# Side-chain changes in an antibody Fv against a Psychrosphaera helix-turn-helix regulator

A protein surface that mixes charged and hydrophobic side chains poses a double problem: a binder must cover the nonpolar patches without burying the neighbouring charges unpartnered. The site considered here, on a helix-turn-helix transcriptional regulator from Psychrosphaera, is such a surface, formed mostly by helices and a short stretch of loop. All structures and binding effects below are computed predictions rather than measurements, and they may be mistaken.

Target sequence: MMLLINPDHLSKREKEVYSHIIQGRSQKEIADKLYICIRTVKFHCGNIYQKLKVKNKIDLIKQINLMEQSDIKQIRIAESGPKFR

Starting Fv: VH: DVQLQESGPSLVKPSQTLSLTCSVTGDSVSSNIWSWIRKFPGNRLEYMGYVRRSLRTKYNPSLKSRISITRDTSKNQYYLDLNSVTTEDTATYYCANGGLVYWGQGTLVTVSA VL: DIVLTQSPATLSVTPGNSVSLSCRASQSVEDYLHWYQQKSHESPRLLIKYASQLVSGIPSRFSGSGSGTDFTLSINSVETEDFGMYFCQQLRSLPLTFGGGTKLEIK

Co-folded model of the target and the binder:
Amino acid sequence: MMLLINPDHLSKREKEVYSHIIQGRSQKEIADKLYICIRTVKFHCGNIYQKLKVKNKIDLIKQINLMEQSDIKQIRIAESGPKFR
Amino acid sequence: DVQLQESGPSLVKPSQTLSLTCSVTGDSVSSNIWSWIRKFPGNRLEYMGYVRRSLRTKYNPSLKSRISITRDTSKNQYYLDLNSVTTEDTATYYCANGGLVYWGQGTLVTVSA
Amino acid sequence: DIVLTQSPATLSVTPGNSVSLSCRASQSVEDYLHWYQQKSHESPRLLIKYASQLVSGIPSRFSGSGSGTDFTLSINSVETEDFGMYFCQQLRSLPLTFGGGTKLEIK
């Protein structure tokens, strides 16, 4: 049973940082896009990982990938999905 | 049993932002994929986009960067914001789940000066 | 984008007769095609999922067939309640797209 992260409890600023993390942007790119320093980005990342109960960025991306695979199946629940492996 | 209900203004002026709310009952807004669809005069349907459980969104390229779909779990609602509207955005707007099985009743939004 | 072309645009029929509505995709959607009915002032109602699977609660006079690019919705012995708009919709790729619709009206 895979744990499903719930990003809704992130603060507004944390959601902004989170949205860039899941797009694959580096901390430097996030800092540039949000007009904040890298130290502030690292602070938000730490809070995001703690709130989502993930260890680090690698763990976060792994959990997002698993959740999005499940989301695709939900869209296709009305589909016969005969394709397999 | 999932129920969806659109709400928002029926009249919006050109260049303003059209903002609509979908109230969800019978399911948590955080547990599913949620969509917006619109029907133009003349019965043409356009899929606008969705928000996933991860908060990642996907939008119809025809809407470019004008569209934003967000959600609020405390109110069990999700939202459509469409920026810089013109009279061509006049349509009936529907909220629906990701599989387009459950639809709201639709709300007519007219864009007029 | 996958374009779905529905024909005819309007179909006039006397109740009791049977009709077939066509949906053609610009590229293969396999069987990832749904059919909806929309009556005036109502939201769309799903009739057929995955090209041929009748949705629970939909009358058995409705049936769907086809795969790939060519799809047909058939209504056997049309009833007065069947008049309205019919749309096909593909779920093979994003953005999800709809056909232009066929209006079924009384002859």

Binder residues carry the prefix H: for the heavy chain or L: for the light chain, and target residues have no prefix. Numbering is sequential along each chain and follows no antibody scheme.

In the starting model, CDR-H2 supplies much of the interface. H:R52, H:S54 and H:R56 gather around E68, H:R53 forms a salt bridge with D71, and H:L55 rests on P7 and K15. H:I33 lies against D71 and I75, the heavy-chain framework meets D8, and light-chain tyrosines reach R76 and E79. Each mutant is made from and compared with the reference, meaning the best design up to that point, initially the starting Fv.

## H:I33A

The H:I33A mutant underperforms the reference in silico and is set aside. Isoleucine at this CDR-H1 position packs against D71 and I75, whereas alanine only grazes I75. The methyl group is probably too short to cover that hydrophobic side chain, and no neighbour makes up the loss.

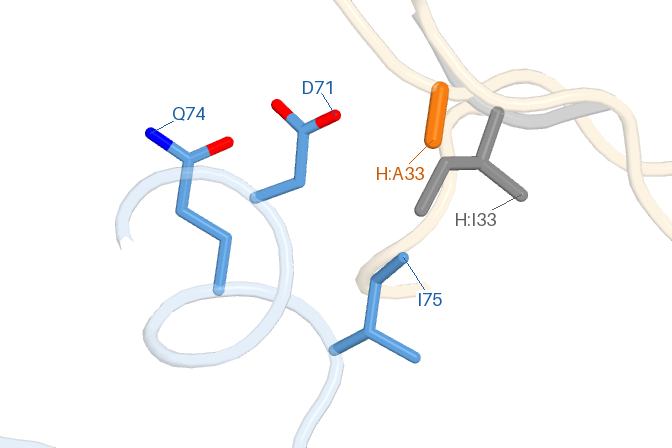
H:I33A beside target D71, Q74 and I75, with the old side chain in gray, the new one in orange and target residues in blue. Each close-up shows one of several predicted models, with close polar atoms joined by dashes; the text goes by what most predictions agree on, which may be fewer bonds.

## L:L91S

With L:L91S, the design outperforms the reference in silico and replaces it. The CDR-L3 leucine makes only glancing contact with I75 and E79, while serine packs against R76 and hydrogen-bonds to its backbone. The pose shifts: H:N32 gains a hydrogen bond to the S80 backbone, H:N97 bonds to Q74 and the E79 backbone, and H:R56 loses its packing on I22. A small polar residue seems to let this end of the site settle against both chains.

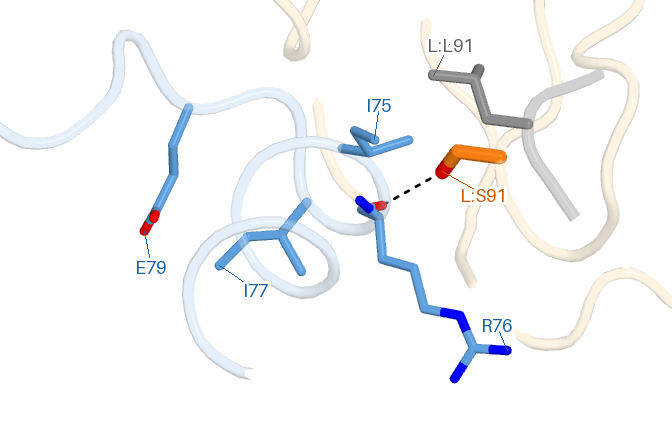
L:L91S with target I75, R76, I77 and E79.

## H:I33A, repeated

Made again with L:S91 present, H:I33A underperforms by a wide margin in silico and is dropped. Alanine once more gives up D71 and scarcely reaches I75. The pose also moves, breaking the newly formed bonds of H:N32 and H:N97, although light-chain tyrosines gain packing on R76 and A78. The larger penalty may reflect the disruption of this polar network on top of the lost packing.

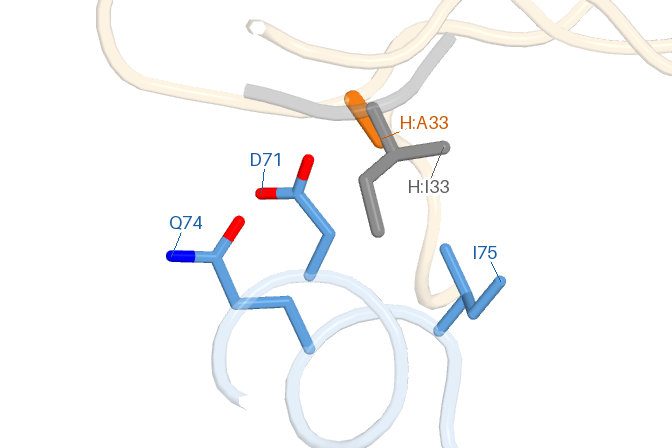
H:I33A with target D71, Q74 and I75.

## H:L55T

H:L55T greatly underperforms in silico, so leucine stays. The CDR-H2 leucine packs on P7, but threonine has no persistent target contact and the Fv adopts a different pose. A proline ring offers a nonpolar surface, which the shorter, more polar threonine is presumably ill suited to cover.

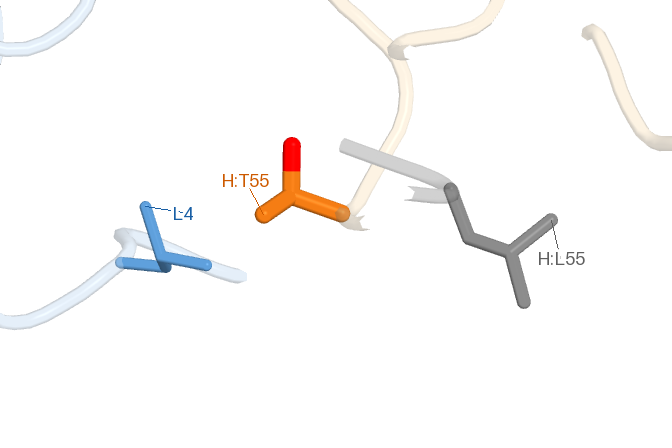
H:L55T near target residue L4, with the old binder superposed on the new pose.

## H:D27E

The H:D27E mutant performs on a par with the reference in silico and is not retained. Neither acid at this CDR-H1 position holds a steady contact with the target, so an extra methylene has little to act on. Elsewhere H:R53 gains packing on P82 and H:V101 on A78, without evident benefit.

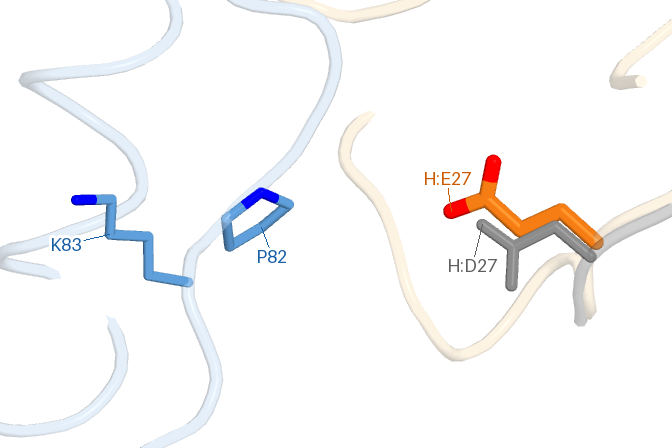
H:D27E with target P82 and K83.

## H:S54G

Changing H:S54 to glycine gives a mutant that underperforms severely in silico and is discarded. This CDR-H2 serine hydrogen-bonds to E68, packs on I64 and bonds to Y18 through its own backbone. Glycine merely brushes N6 and D8 in a shifted pose, where H:R53 leaves M67 and H:R56 loses its bond to the I22 backbone. New light-chain contacts with R76 and E79 do not compensate. Losing the hydroxyl and adding backbone freedom probably unseats the loop.

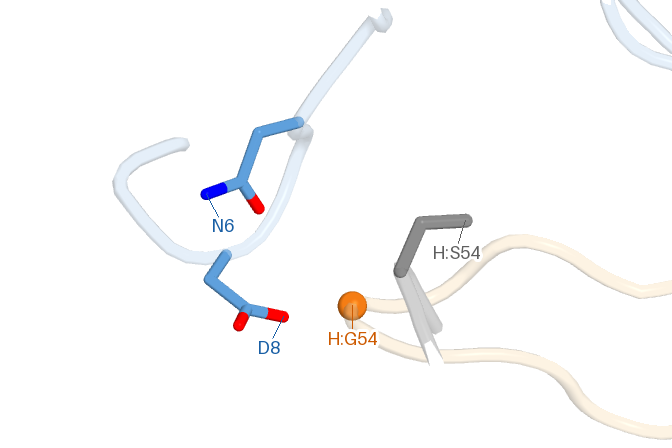
H:S54G with target N6 and D8, the old binder overlaid on the new pose.

## H:L55V

H:L55V falls far behind, underperforming in silico, and the reference stands. Like threonine, valine loses the packing on P7, finds no stable substitute and yields a different pose. Since valine is nonpolar, hydrophobicity alone appears insufficient. Both replacements are shorter than leucine and branch at the β-carbon, which suggests that reach or shape matters.

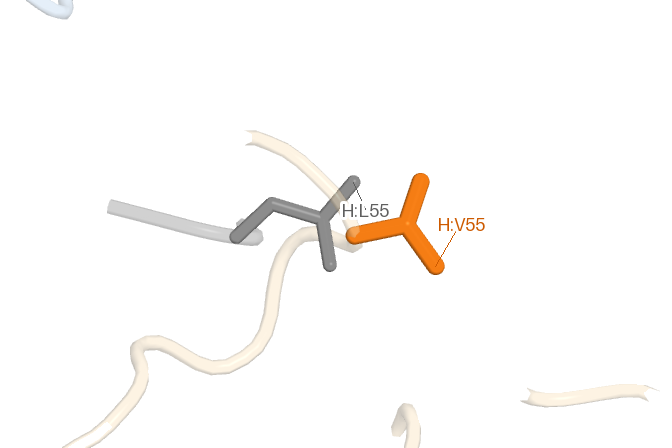
H:L55V with the old binder superposed on the new pose, and no target residue near enough to draw.

## H:G99W

In silico, H:G99W underperforms heavily and is not kept. The CDR-H3 glycine bonds to Q74 through its backbone. Tryptophan packs on Q74 and bonds to that residue's backbone, but the pose shifts, H:N32 and H:N97 both lose Q74, and H:N32 also loses S80. H:T73 gains a bond to D8. The indole seems to win its own contacts by displacing those of its neighbours.

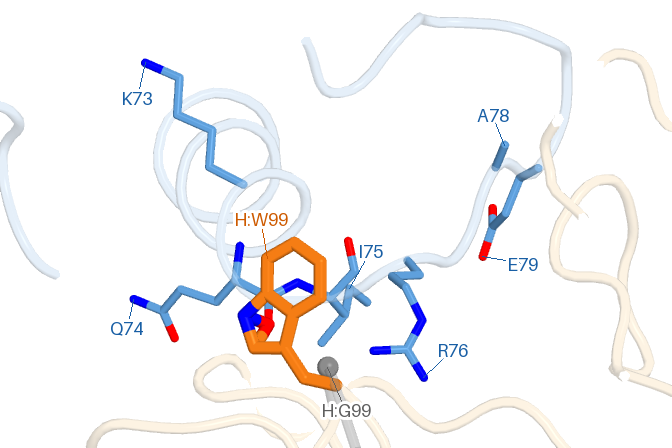
H:G99W with target K73, Q74, I75, R76, A78 and E79.

## H:G99S

The H:G99S mutant underperforms in silico, though less sharply than the tryptophan mutant, and glycine remains. Serine makes backbone hydrogen bonds with Q74 and R76 and packs on R76, which also gains contacts with L:H34 and L:Y36. Yet the pose shifts and the same asparagine bonds to Q74 and S80 disappear. Even a small side chain disturbs this network, implying a need for the compactness or backbone angles of glycine.

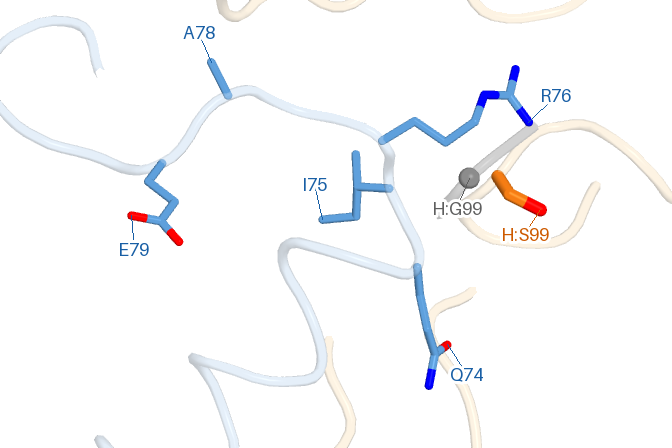
H:G99S with target Q74, I75, R76, A78 and E79.

## H:I33L

H:I33L underperforms the reference by a large margin in silico and is rejected. Leucine packs on D71 and I75 just as isoleucine does, so the direct contacts do not explain the result. In the shifted pose, however, H:N32 loses Q74 and S80, and H:Y50 loses I75. In this reference, the branching of isoleucine may help position the surrounding residues.

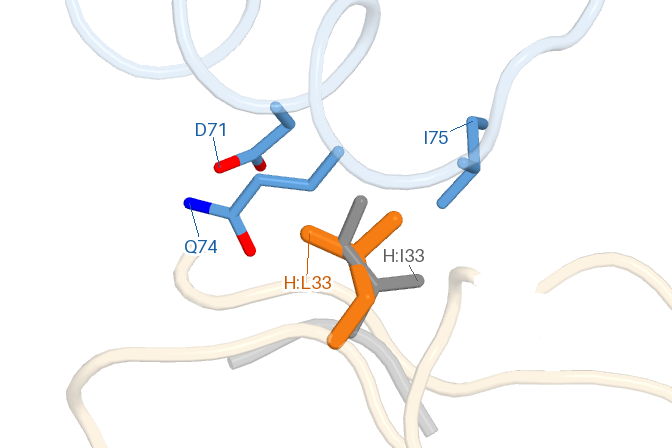
H:I33L with target D71, Q74 and I75.

## H:R52F

H:R52F outperforms in silico and becomes the reference, joining L:L91S. The CDR-H2 arginine packs on E68 and forms a salt bridge with it. Phenylalanine forfeits the charge pair but lies across E68, D71 and I72, while H:R53 gains packing on D71. Covering I72 and the aliphatic parts of the acids is plausibly worth more than an exposed salt bridge, particularly with H:R56 nearby to partner E68.

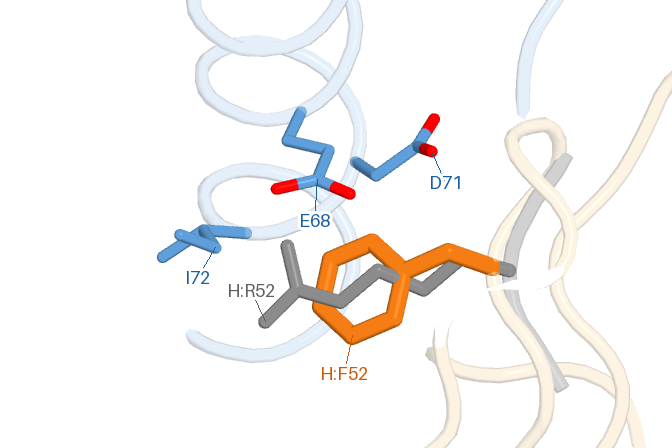
H:R52F with target E68, D71 and I72.

## H:R53K

The conservative change H:R53K underperforms in silico, so it is not adopted here. Lysine preserves the salt bridge and packing with D71 and touches target L3, but lacks arginine's packing on M67, its bond to the M67 backbone and its backbone bond to D71. H:S54 also loses its bond to E68, and H:R56 exchanges the I22 backbone for N65. Charge alone apparently does not hold CDR-H2 in place in this setting.

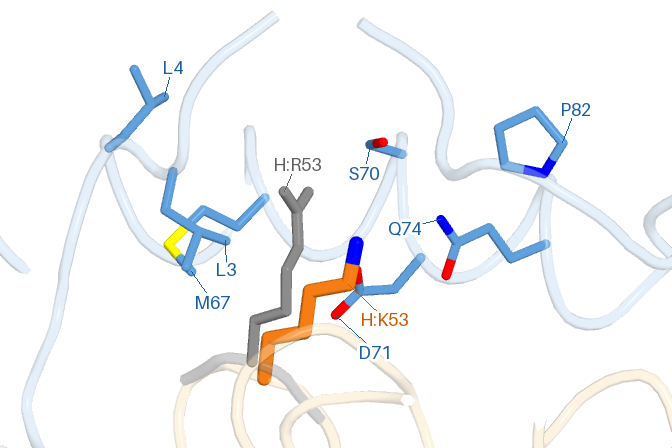
H:R53K with target L3, M67, S70 and D71 among the surrounding residues.

## L:R92K

L:R92K neither outperforms nor underperforms in silico, leaving the reference as it is. Both residues at this CDR-L3 position bond to R76 through their backbone, a contact that needs no particular side chain. Lysine avoids the close approach of like charges seen between arginine and R76, but H:L55 loses packing on Y18, and no net gain emerges.

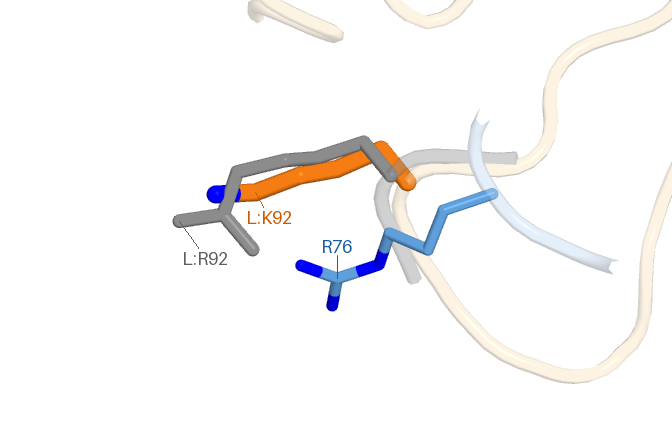
L:R92K with target R76.

## L:Q53E

The L:Q53E mutant is level with the reference in silico and is not carried forward. Neither glutamine nor glutamate at this CDR-L2 position engages the target consistently, so the added charge probably faces solvent. H:R53 picks up packing on P82, again with no apparent advantage.

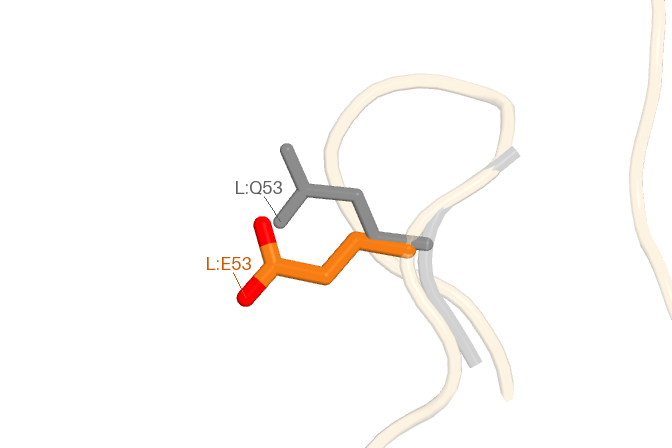
L:Q53E, with no target residue close enough to be shown.

## H:L55G + H:G98D + L:S91T

The combination H:L55G + H:G98D + L:S91T underperforms drastically in silico, and none of it is kept. H:G55 abandons P7 and Y18 and only skims I22. In CDR-H3, H:D98 lacks the backbone bond that glycine makes to Q74, and barely reaches I75. L:T91 loses serine's hold on R76, retaining faint contact with I72 and I75. The pose shifts as well. Each change removes a contact, so the penalty cannot be assigned to one, although it agrees with the earlier results of shortening H:L55.

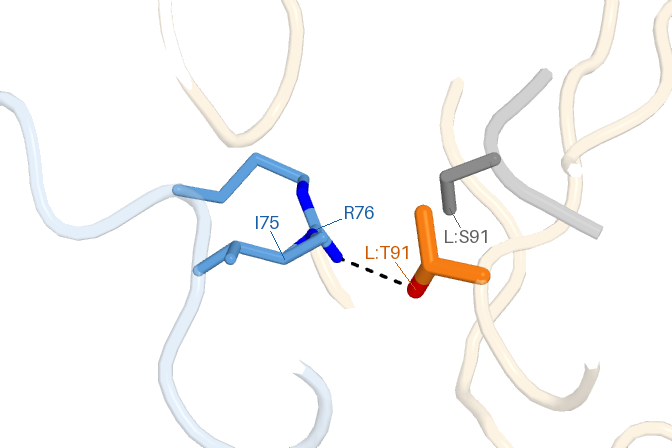
The L:S91T change with target I75 and R76.

## H:F52D + L:Q53E + L:S91L

Together, H:F52D + L:Q53E + L:S91L greatly underperform in silico and are discarded. Aspartate replaces the aromatic packing on E68, D71 and I72 with a negative charge close to E68. L:L91 packs on A78 instead of bonding to R76, and L:E53 still has no steady contact. In the shifted pose, H:N32, H:S54 and H:R56 lose hydrogen bonds. Because L:Q53E is neutral alone, the other changes are the likelier causes, but their shares are unresolved.

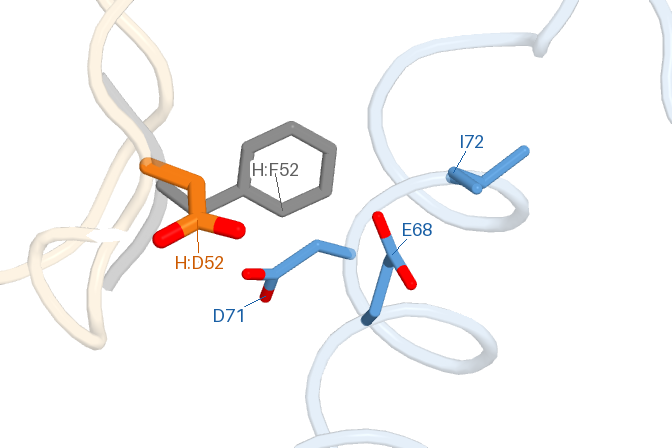
The H:F52D change with target E68, D71 and I72.

## H:I33A + H:R53K + L:R92K

The mutant H:I33A + H:R53K + L:R92K outperforms the reference in silico, and all three changes are carried forward. H:A33 keeps D71 but releases Q74 and I75, while H:F52 extends onto I75. H:K53 now retains arginine's contacts with M67 and D71 and adds a hydrogen bond to S70. L:K92 lacks the backbone bond to R76 and remains near its positive charge, and H:L55 trades Y18 for K15.

None of these changes helps when made singly, so none can take the credit. One possibility is that H:F52, absent from the earlier alanine mutants, covers the surface that isoleucine vacates, while the extra room lets lysine settle against the helix.

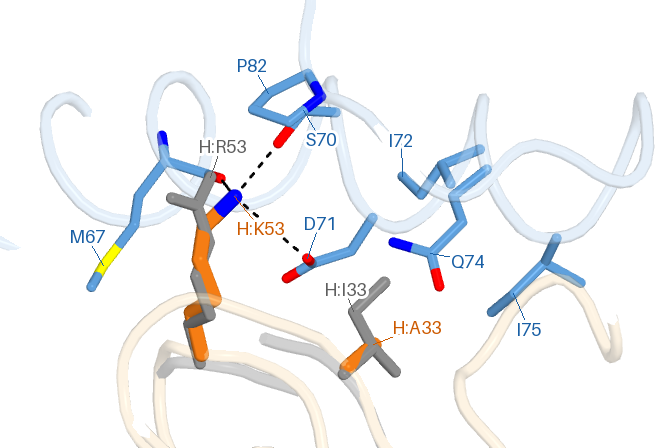
H:R53K and H:I33A with target M67, S70, D71, I72, Q74, I75 and P82.

## The final design

The last mutant is the best overall. It carries H:I33A + H:R52F + H:R53K + L:L91S + L:R92K, far outperforms the starting Fv in silico, and has a confidently predicted interface.

Final Fv: VH: DVQLQESGPSLVKPSQTLSLTCSVTGDSVSSNAWSWIRKFPGNRLEYMGYVFKSLRTKYNPSLKSRISITRDTSKNQYYLDLNSVTTEDTATYYCANGGLVYWGQGTLVTVSA VL: DIVLTQSPATLSVTPGNSVSLSCRASQSVEDYLHWYQQKSHESPRLLIKYASQLVSGIPSRFSGSGSGTDFTLSINSVETEDFGMYFCQQSKSLPLTFGGGTKLEIK

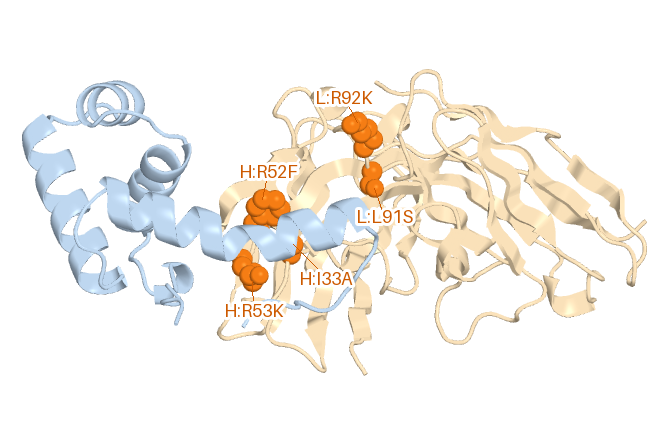
The final complex, with the target in pale blue, the binder in pale orange and side chains that differ from the start as orange spheres.

## What this target asks of a binder

The predictions favor a CDR-H2 that combines nonpolar cover with well-placed polar groups. This means an aromatic ring at H:52 across E68, D71, I72 and I75, a cation at H:53 that pairs with D71 while also engaging M67, a serine hydroxyl at H:54 for E68, and leucine at H:55 for P7. H:R56 and H:R71 pair with E68 and D8 in the final model, although neither is tested by a change.

Along Q74 to S80, the predictions favor small residues and hydrogen bonds: serine at L:91 against the R76 backbone, and glycine at H:99, with H:G98, H:N32 and H:N97 also bonding to Q74. Positions H:33 and H:53 depend on context. Isoleucine and arginine fare better in single changes, and alanine and lysine are favored only as part of the final combination with H:F52 and L:K92.

The models argue against shortening H:L55, removing the H:S54 side chain, adding one at H:99 or restoring leucine at L:91, and probably against an acid at H:52 beside E68. The conservative changes at H:27, L:53 and L:92 offer no predicted gain on their own.